The binder covers a patch of the bacterial urease accessory protein UreE where a loop near the N-terminus runs beside short strands, offering a mix of nonpolar and charged side chains. The binder is a nanobody (VHH), numbered sequentially along its chain rather than by an antibody scheme.

Target sequence: MININERTWPTKKPAASLTLPFESRQKSRLRVMLDNGEEAGLFLPRGTLLRGGDCLLAEDGRVILVKAAAESTSTAYSSDPLLLMKACYHLGNRHIPVQIGENFVRYQHDHVLNDMIAAFGLKVKHELAPFEPESGAYHSHNHGGHHQSHSHDH

Starting design: QVQLVESGGGLVQPGGSLRLSCAASGFLFSSSAMNWVRQPPGKGLEWVSGIRQDGNDKTYADSVEGRFTIIRDNDKKMVYLQMTSLKTEDTAVYYCAKDYWANYDLETDEWKASSEGQGTQVTVSS

The predicted pose of the binder on its target:
């Protein structure tokens, strides 16, 4: 099993690829299977988020291309920016990781969330797609006590 | 939809300089890595240069390192390729690319463009 300890910016064509869903791409220590069937161990710095197109340096000197796996997502479409902002606000308030595009918002498929977002007036499609949510917010969403503290003090 | 419009190509003598421009629209530009790729006459596409979302990390193919500089302006949604010390082997159609490596298939050695820009022709000839 080869160890992969760091990200790198590619200076040459990658020698292998690694296809992972979002949940796996946010883990710093993970046993994975390269797309060629070779086992590898990820030992990245804590808090590393891998995006499709990122590269990793394996201990044998190979450059490994990260690909975002297609996964079960819901994509909410609108040409109205206010509807997209409303969707982002309510999903963010529920600590849902959100991918933001110019005419869409994407989140992991959830029937309850779909109904809520559709009720705002956005067109929601369930589709298999790469999921690349905004960074930062979901790394700090483990502050449920923060909400409880505000609620209990008032 | 994604739109990438390349410009700034032309005919230049060896040793000359050109600056290519790419105007981007239809996507969240500041969240995408941007790249230049080129297609020499009678050959397949080859990657030239890339720049990360915030402009801090830049990389170059060995054949152009030290001669080309990639620059991005997130406010104007522009990416540039400053080319100097041009050689006849730099003759190609140059394309701007969104998230090149994310759309690259290692097994087929193919890049799937998110849009079909016309590119800009660079001809280096004495």
């Amino acid at each position: 099993m080869i160890n992969i300890n760091e990200r790198t910016w590619p200076t040459k064509k990658p020698a292998a690829s690694l296809t992972l869903p979002f949940e796996s791409r946010q883990k710093s220590r993970l046993r994975v299977m390269l797309d060629n069937g070779e086992e590898a161990g990820l030992f990245l710095p804590r808090g590393t988020l891998l995006r499709g197109g990122d590269c990793l340096l394996a201990e044998d000197g190979r450059v490994i291309l990260v690909k975002a796996a297609a996964e079960s997502t819901s994509t909410a479409y609108s040409s109205d920016p206010l509807l997209l902002m409303k969707a982002c606000y309510h999903l963010g308030n529920r600590h849902i990781p959100v991918q933001i595009g110019e005419n869409f918002v994407r989140y992991q498929h959830d029937h309850v969330l779909n109904d809520m977002i559709a009720a705002f007036g956005l067109k929601v499609k369930h589709e298999l797609a790469p999921f690349e949510p905004e960074s930062g917010a979901y790394h700090s969403h483990n502050h449920g006590g923060h909400h409880q503290s505000h609620s209990h003090d008032h | 939809q994604v739109q990438l419009v390349e410009s700034g190509g032309g005919l230049v003598q060896p040793g000359g300089s050109l600056r290519l421009s790419c105007a981007a629209s239809g996507f969240l530009f500041s969240s995408s890595a941007m790249n230049w790729v080129r297609q020499p006459p009678g050959k397949g596409l080859e990657w030239v240069s890339g720049i990360r979302q915030d402009g801090n990390d830049k990389t170059y193919a060995d054949s152009v390192e030290g001669r080309f500089t990639i620059i991005r302006d997130n406010d104007k949604k522009m990416v540039y390729l400053q080319m100097t010390s041009l050689k006849t082997e730099d003759t190609a159609v140059y394309y701007c690319a969104k998230d090149y490596w994310a759309n690259y298939d290692l097994e087929t050695d193919e890049w799937k463009a998110s849009s079909e820009g016309q590119g800009t022709q660079v001809t280096v000839s004495s």

All structures here are predicted, and all outcomes are computed from their interfaces rather than measured.

At the start, binder R52 and T59 rest against target W9, and R52 forms a salt bridge with target D54. In CDR3, W101 lies on target P10, P14 and G53, while Y104, L106 and D109 gather around target K13. Framework K77 pairs with target E102. Each candidate adds swaps to the baseline, the best design so far.

## Candidate 1

As far as binding the target goes, F27H+L28N is predicted to be detrimental. Both original CDR1 residues graze target E102, and L28 also brushes target I100 and E134. The variant has no reliable pose, so a cost from making this edge more polar is only an inference.

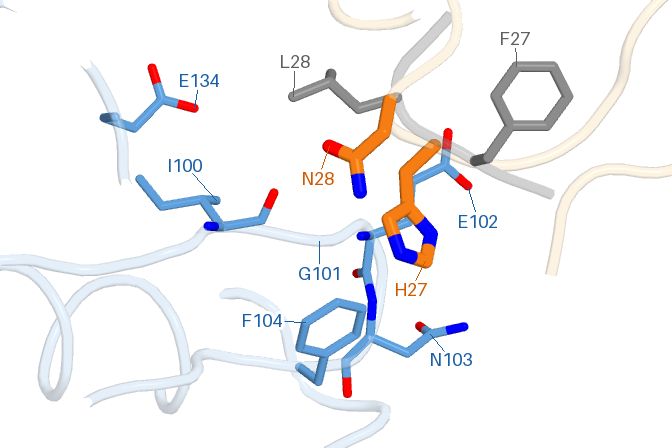
F27H+L28N laid onto the earlier pose near target I100, E102 and E134, with old side chains gray, new ones orange and target residues blue. The close-ups each come from a single predicted structure, whose polar contacts are dashed; the description keeps to bonds found in a majority of the models.

## Candidate 2

The prediction flags G50Y+Y104W for a possible affinity loss. Binder G50, bordering CDR2, has no stable target contact, while Y104 leans on target K13. Both swaps add bulk and may crowd the site, but the variant cannot be placed with confidence.

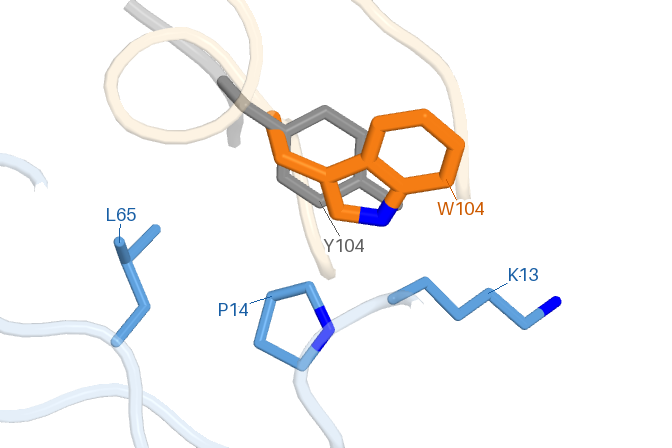
Y104W beside target K13, P14 and L65.

## Candidate 3

With F27N+D57S+W111Y, the modelled interaction gains strength over the baseline. Binder N27 hydrogen-bonds to target E102, including a backbone bond, where phenylalanine only grazed it. In CDR2, S57 settles against target W9, perhaps because a neutral side chain suits the ring better than aspartate. Binder position 111 stays off the interface, L28 gains contact with target G101, and K77 loses its salt bridge. All three swaps carry forward.

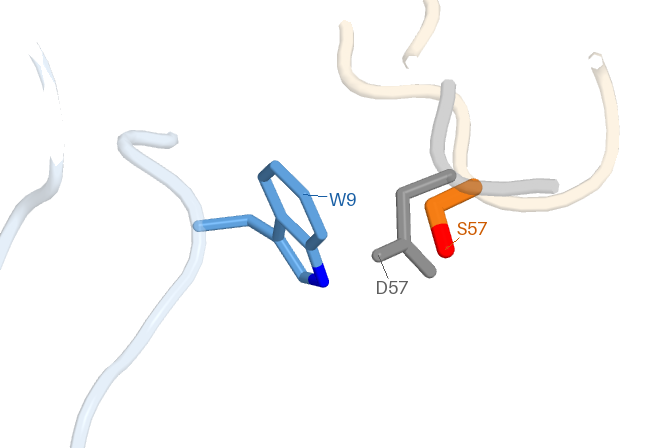
D57S beside target W9.

## Candidate 4

For L28T+T59Y+Y104I, the computed binding verdict is strongly unfavorable. In the baseline, binder L28 lies against target G101 and E102, binder T59 meets target W9, and binder Y104 makes only glancing contacts. Three parts of the interface change at once, and no dependable pose shows which matters.

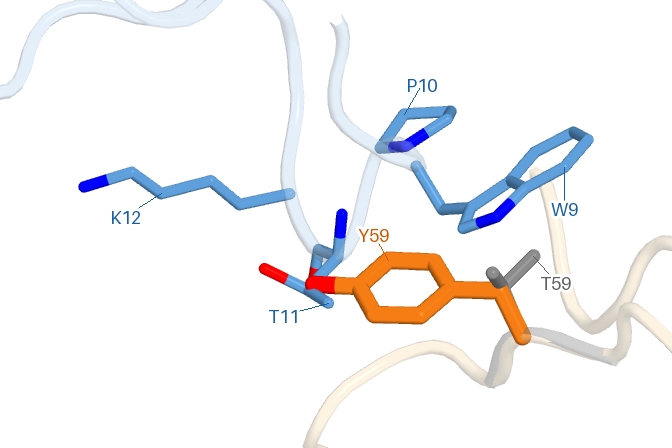
T59Y laid onto the earlier pose, with target W9, P10, T11 and K12.

## Candidate 5

The swap set L28I+W101M is predicted to underperform the baseline. Binder M101 keeps the tryptophan's partners and adds target C55, but I28 lets go of target G101 and E102. Binder N27 loses its backbone bond and S57 leaves target W9. New contacts from binder W47, T59 and Y104 apparently do not compensate.

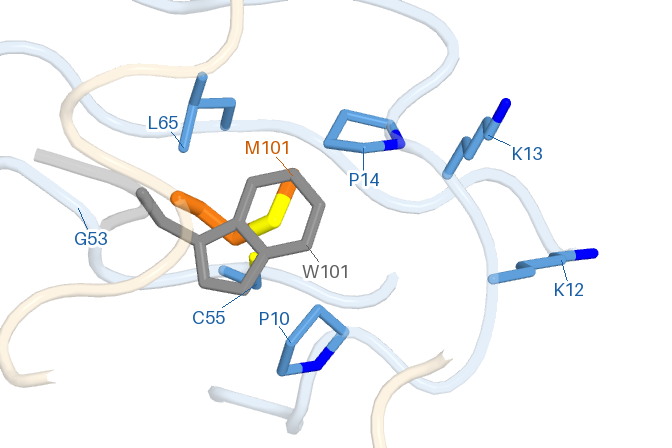
W101M among target P10, P14, G53 and C55.

## Candidate 6

For target binding, S31D+W101Y is expected to be detrimental. Binder S31 in CDR1 has no lasting contact, whereas W101 spans target P10, P14 and G53. A smaller ring may cover that surface less well, though the pose is uncertain and the added charge could also contribute.

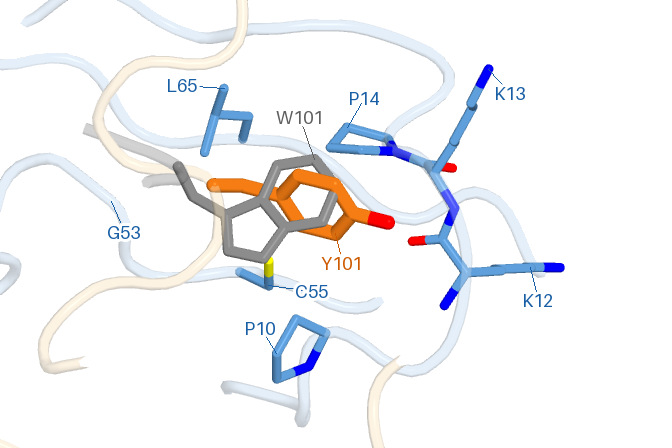
W101Y among target P10, P14 and G53.

## Candidate 7

R52F+D109R is flagged for a possible large loss of predicted affinity. The swaps remove the binder's salt bridges to target D54 and K13, and R109 could put a positive charge beside that lysine. Repulsion is plausible, but there is no trustworthy pose to confirm it.

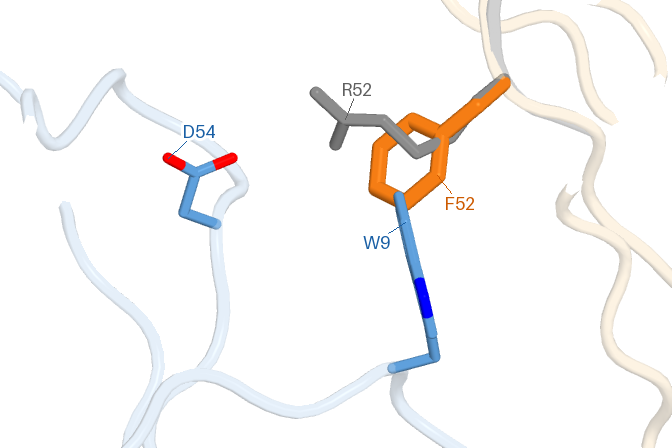
R52F laid onto the earlier pose, with target W9 and D54.

## Candidate 8

The modelled interaction of G26N+W101L loses strength against the baseline. Binder L101 holds target P10 and reaches L65 but gives up P14 and G53, suggesting that leucine cannot replace a broad ring. Binder position 26 loses its faint touch on target E102. The pose shifts, with binder W47 and Y104 gaining contacts while N27 loses its backbone bond and S57 its packing.

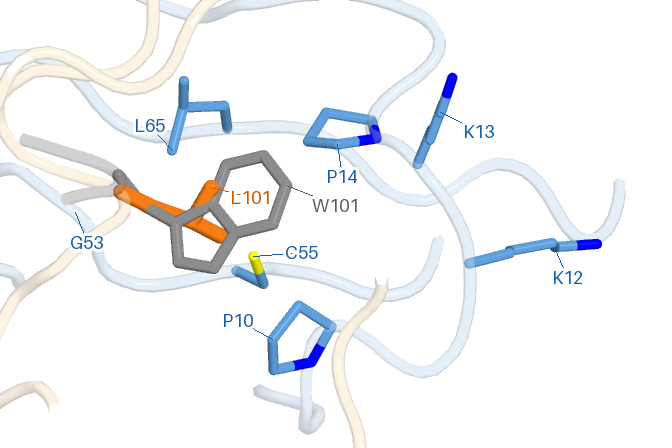
W101L among target P10, P14, G53 and L65.

## Candidate 9

On L28T+W101Y, the predicted binding verdict is strongly unfavorable. This alters both the binder leucine on target G101 and E102 and the tryptophan on the target prolines. Each swap has appeared in an earlier losing candidate, but neither is isolated, and no reliable pose emerges.

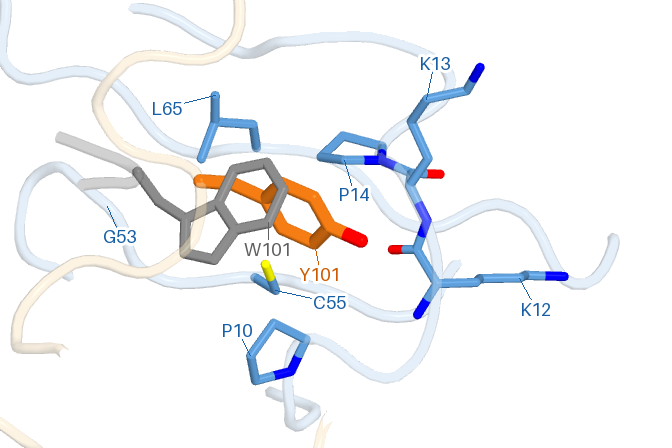
W101Y near target P10, P14, G53 and C55.

## Candidate 10

The pair A33N+T59H is predicted to outperform the baseline. Binder position 33 has no steady target contact before or after, and H59 rests on target W9 as threonine did. An imidazole may fit the indole better, but the contacts do not explain the gain. Both swaps carry forward.

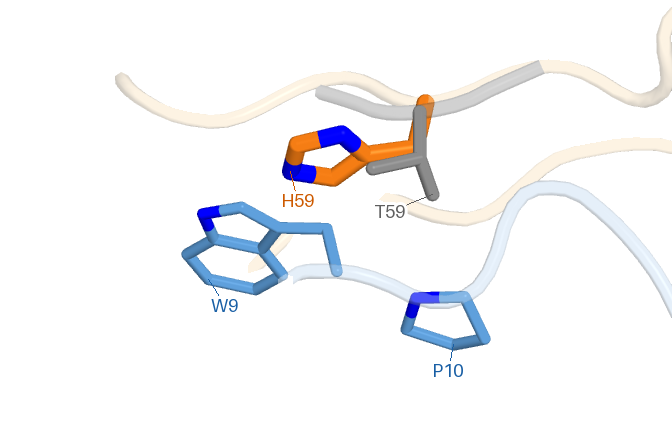
T59H beside target W9 and P10.

## Candidate 11

As far as predicted binding goes, G26L+W101Y is highly detrimental. Binder Y101 hydrogen-bonds to the backbone of target P10 and K13 and adds packing with K12 and C55, but leaves G53. Binder L26 loses glycine's slight contact with target E102. The pose shifts, taking binder L28 off target G101 and E102 and binder L106 off target K13. The new bonds seem not to repay those losses.

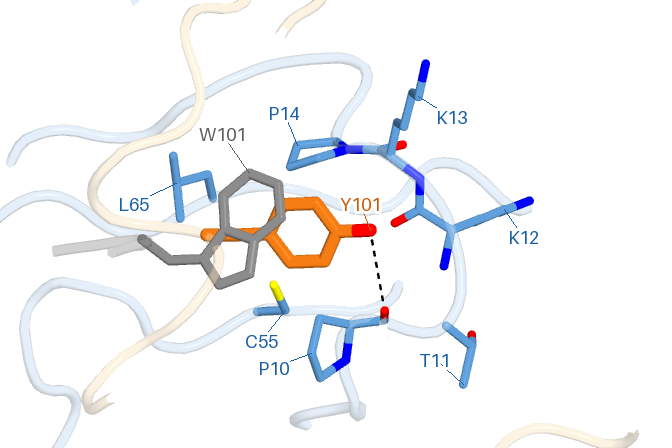
W101Y among target P10, K12, K13, P14 and C55.

## Candidate 12

The prediction flags N27F+L106V for a possible affinity gain. The shorter binder V106 keeps target P14 and A16 and trades K13 for S17 and L65, which suggests a snugger fit against the strands. Restoring binder F27 gives up the hydrogen bonds to target E102, so these appear dispensable here. Both swaps carry forward.

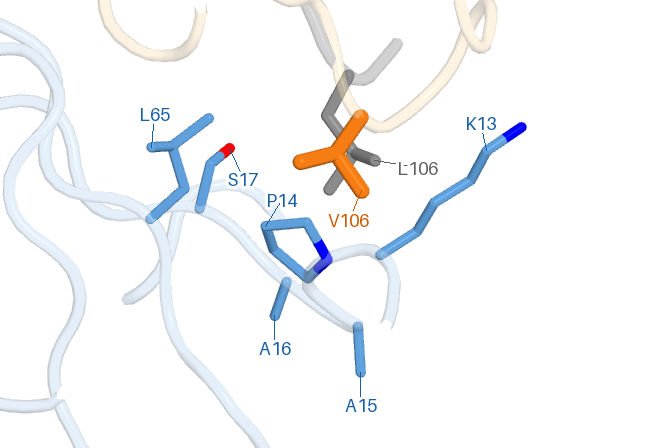
L106V among target P14, A16, S17 and L65.

## Candidate 13

With F27H+V106Y, the modelled interaction loses a great deal of strength against the baseline. Binder F27 only skims target E102, while V106 sits against target P14, A16, S17 and L65. Tyrosine may be too large for that spot, although the variant has no dependable placement.

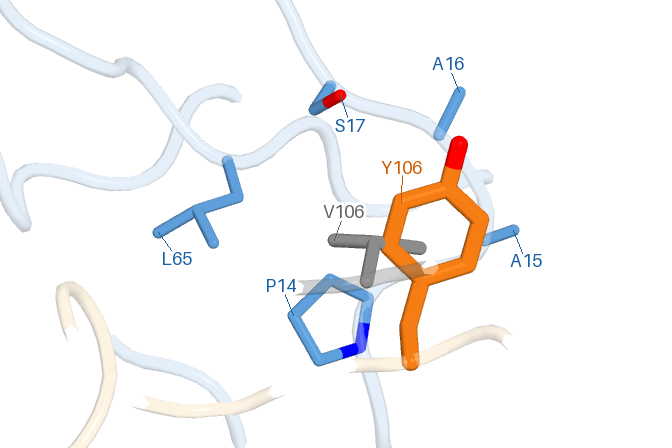
V106Y near target P14, A16, S17 and L65.

## Candidate 14

For H59T+W101F+E107D, the computed binding verdict is strongly unfavorable. Binder F101 keeps the target prolines but loses W9 and G53, both of which tryptophan reaches in this baseline. Binder T59 still meets target W9, and position 107 has no steady contact either way. Binder V106 slips off target S17 and L65, and binder Y104 loses a backbone hydrogen bond with target K67, consistent with a looser CDR3.

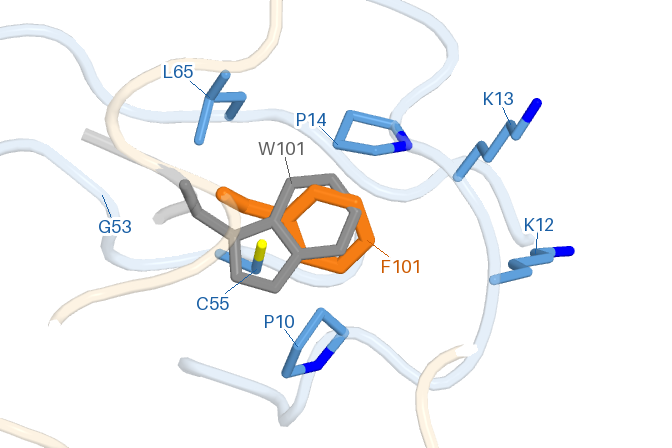
W101F among target P10, P14 and G53.

## Candidate 15

The swap set F27Y+I51M is predicted to roughly match the baseline. Either ring at binder position 27 only brushes target E102, and M51 drops isoleucine's marginal contact with target W9. Little changes at the interface, and neither swap is kept.

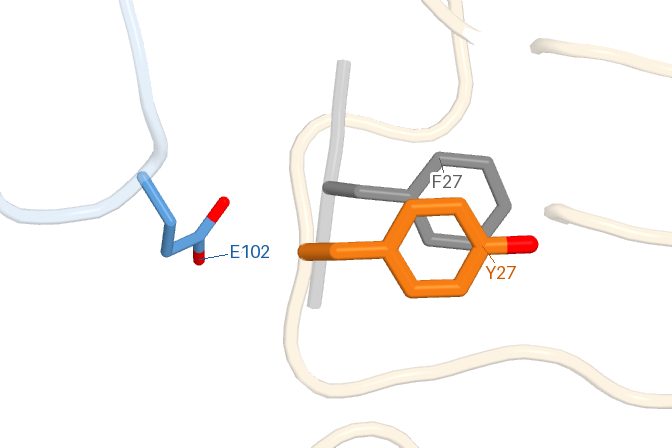
F27Y beside target E102.

## Candidate 16

For target binding, G26H+W101Y is computed to be detrimental. Binder H26 packs against and hydrogen-bonds to target E102, which glycine hardly reached. Binder Y101 bonds to the backbone of target K12 and K13 but leaves W9 and G53. Despite further gains at binder S31 and V106, the R52 salt bridge, the Y104 backbone bond and the V106 contact with target S17 disappear, and may outweigh the additions.

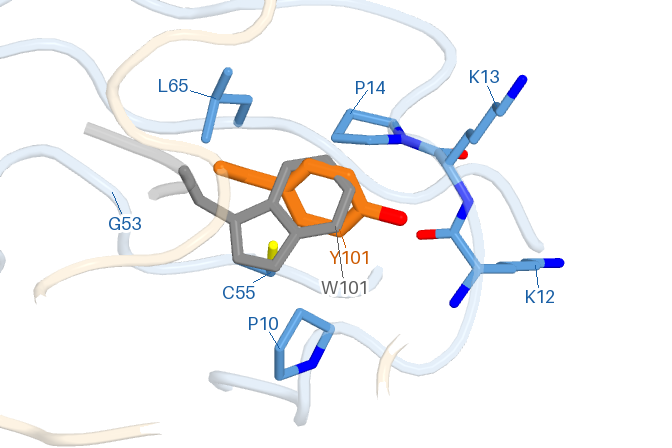
W101Y among target P10, K12, K13, P14 and G53.

## Candidate 17

S31H+G50T is flagged for a possible gain in predicted affinity. Binder position 31 exchanges a backbone hydrogen bond with target R51 for a hydrogen bond to target E134, whose carboxylate suits a histidine donor. Binder T50 has no steady contact where glycine grazed target W9, and binder L28 gains packing against target I100. Either swap could contribute, and both carry forward.

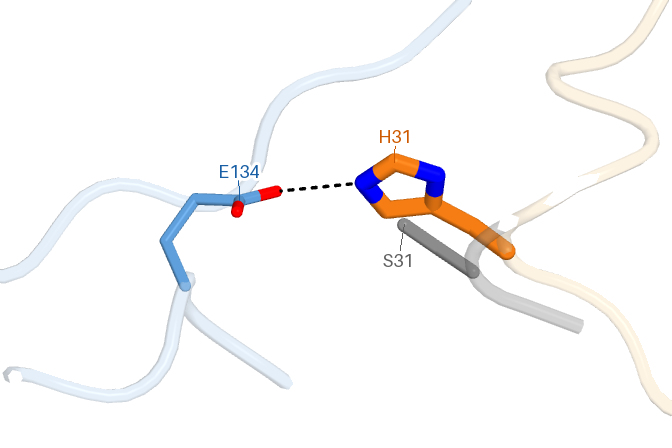
S31H beside target E134.

## Candidate 18

The modelled interaction of F27N+R52L keeps about the strength of the baseline. Binder L52 stays on target W9 without the salt bridge to D54, and binder N27 turns a faint contact with target E102 into a backbone hydrogen bond. Binder D62 and D109 gain contacts, while L28 loses target I100 and H31 loses target E134. The changes appear to cancel, and the baseline stays.

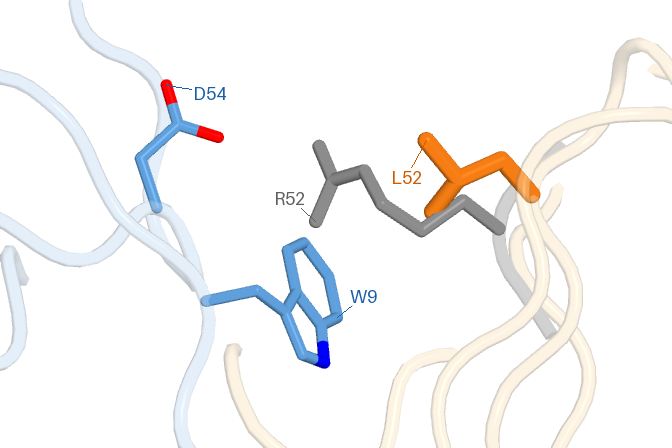
R52L beside target W9 and D54.

## The resulting design

The best design overall is candidate 17, predicted to bind far better than the start, with a confidently modelled interface. It carries S31H+A33N+G50T+D57S+T59H+L106V+W111Y.

Final sequence: QVQLVESGGGLVQPGGSLRLSCAASGFLFSHSNMNWVRQPPGKGLEWVSTIRQDGNSKHYADSVEGRFTIIRDNDKKMVYLQMTSLKTEDTAVYYCAKDYWANYDVETDEYKASSEGQGTQVTVSS

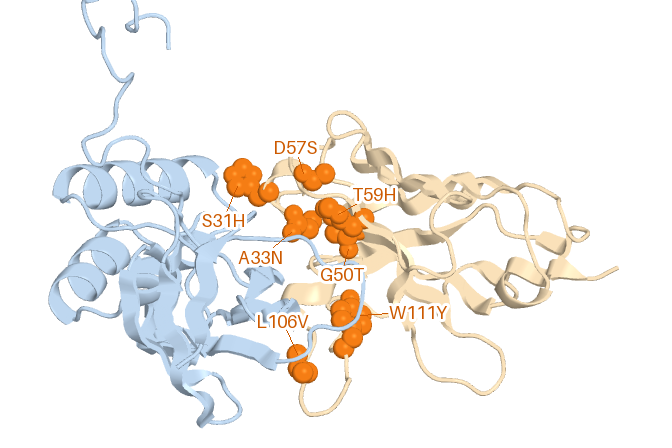
The whole final complex, with the target pale blue, the binder pale orange and side chains that differ from the start as orange spheres.

## What this target wants

The predictions favor nonpolar packing supported by a few polar contacts, though swaps always come in groups, so each preference is an inference. In CDR3, they favor tryptophan at 101 over target P10, P14 and G53, compact valine at 106 against target A16, S17 and L65, tyrosine at 104 on target L65, and aspartate at 109 opposite target K13.

Target W9 is best covered by binder H59 and a side chain at 52 that can pack against it. Arginine there adds a salt bridge to target D54, but leucine is tolerated alongside F27N. In CDR1, the predictions favor leucine at 28 on target I100, G101 and E102, and histidine at 31 bonding to target E134. Binder position 27 accepts phenylalanine, tyrosine or asparagine.

The predictions argue against replacing binder W101, L28 or Y104, since every candidate that does so fares worse, even when tyrosine at 101 adds hydrogen bonds. A bulky ring at 106 and a positive charge at 109 also look best avoided, on the evidence of one candidate each.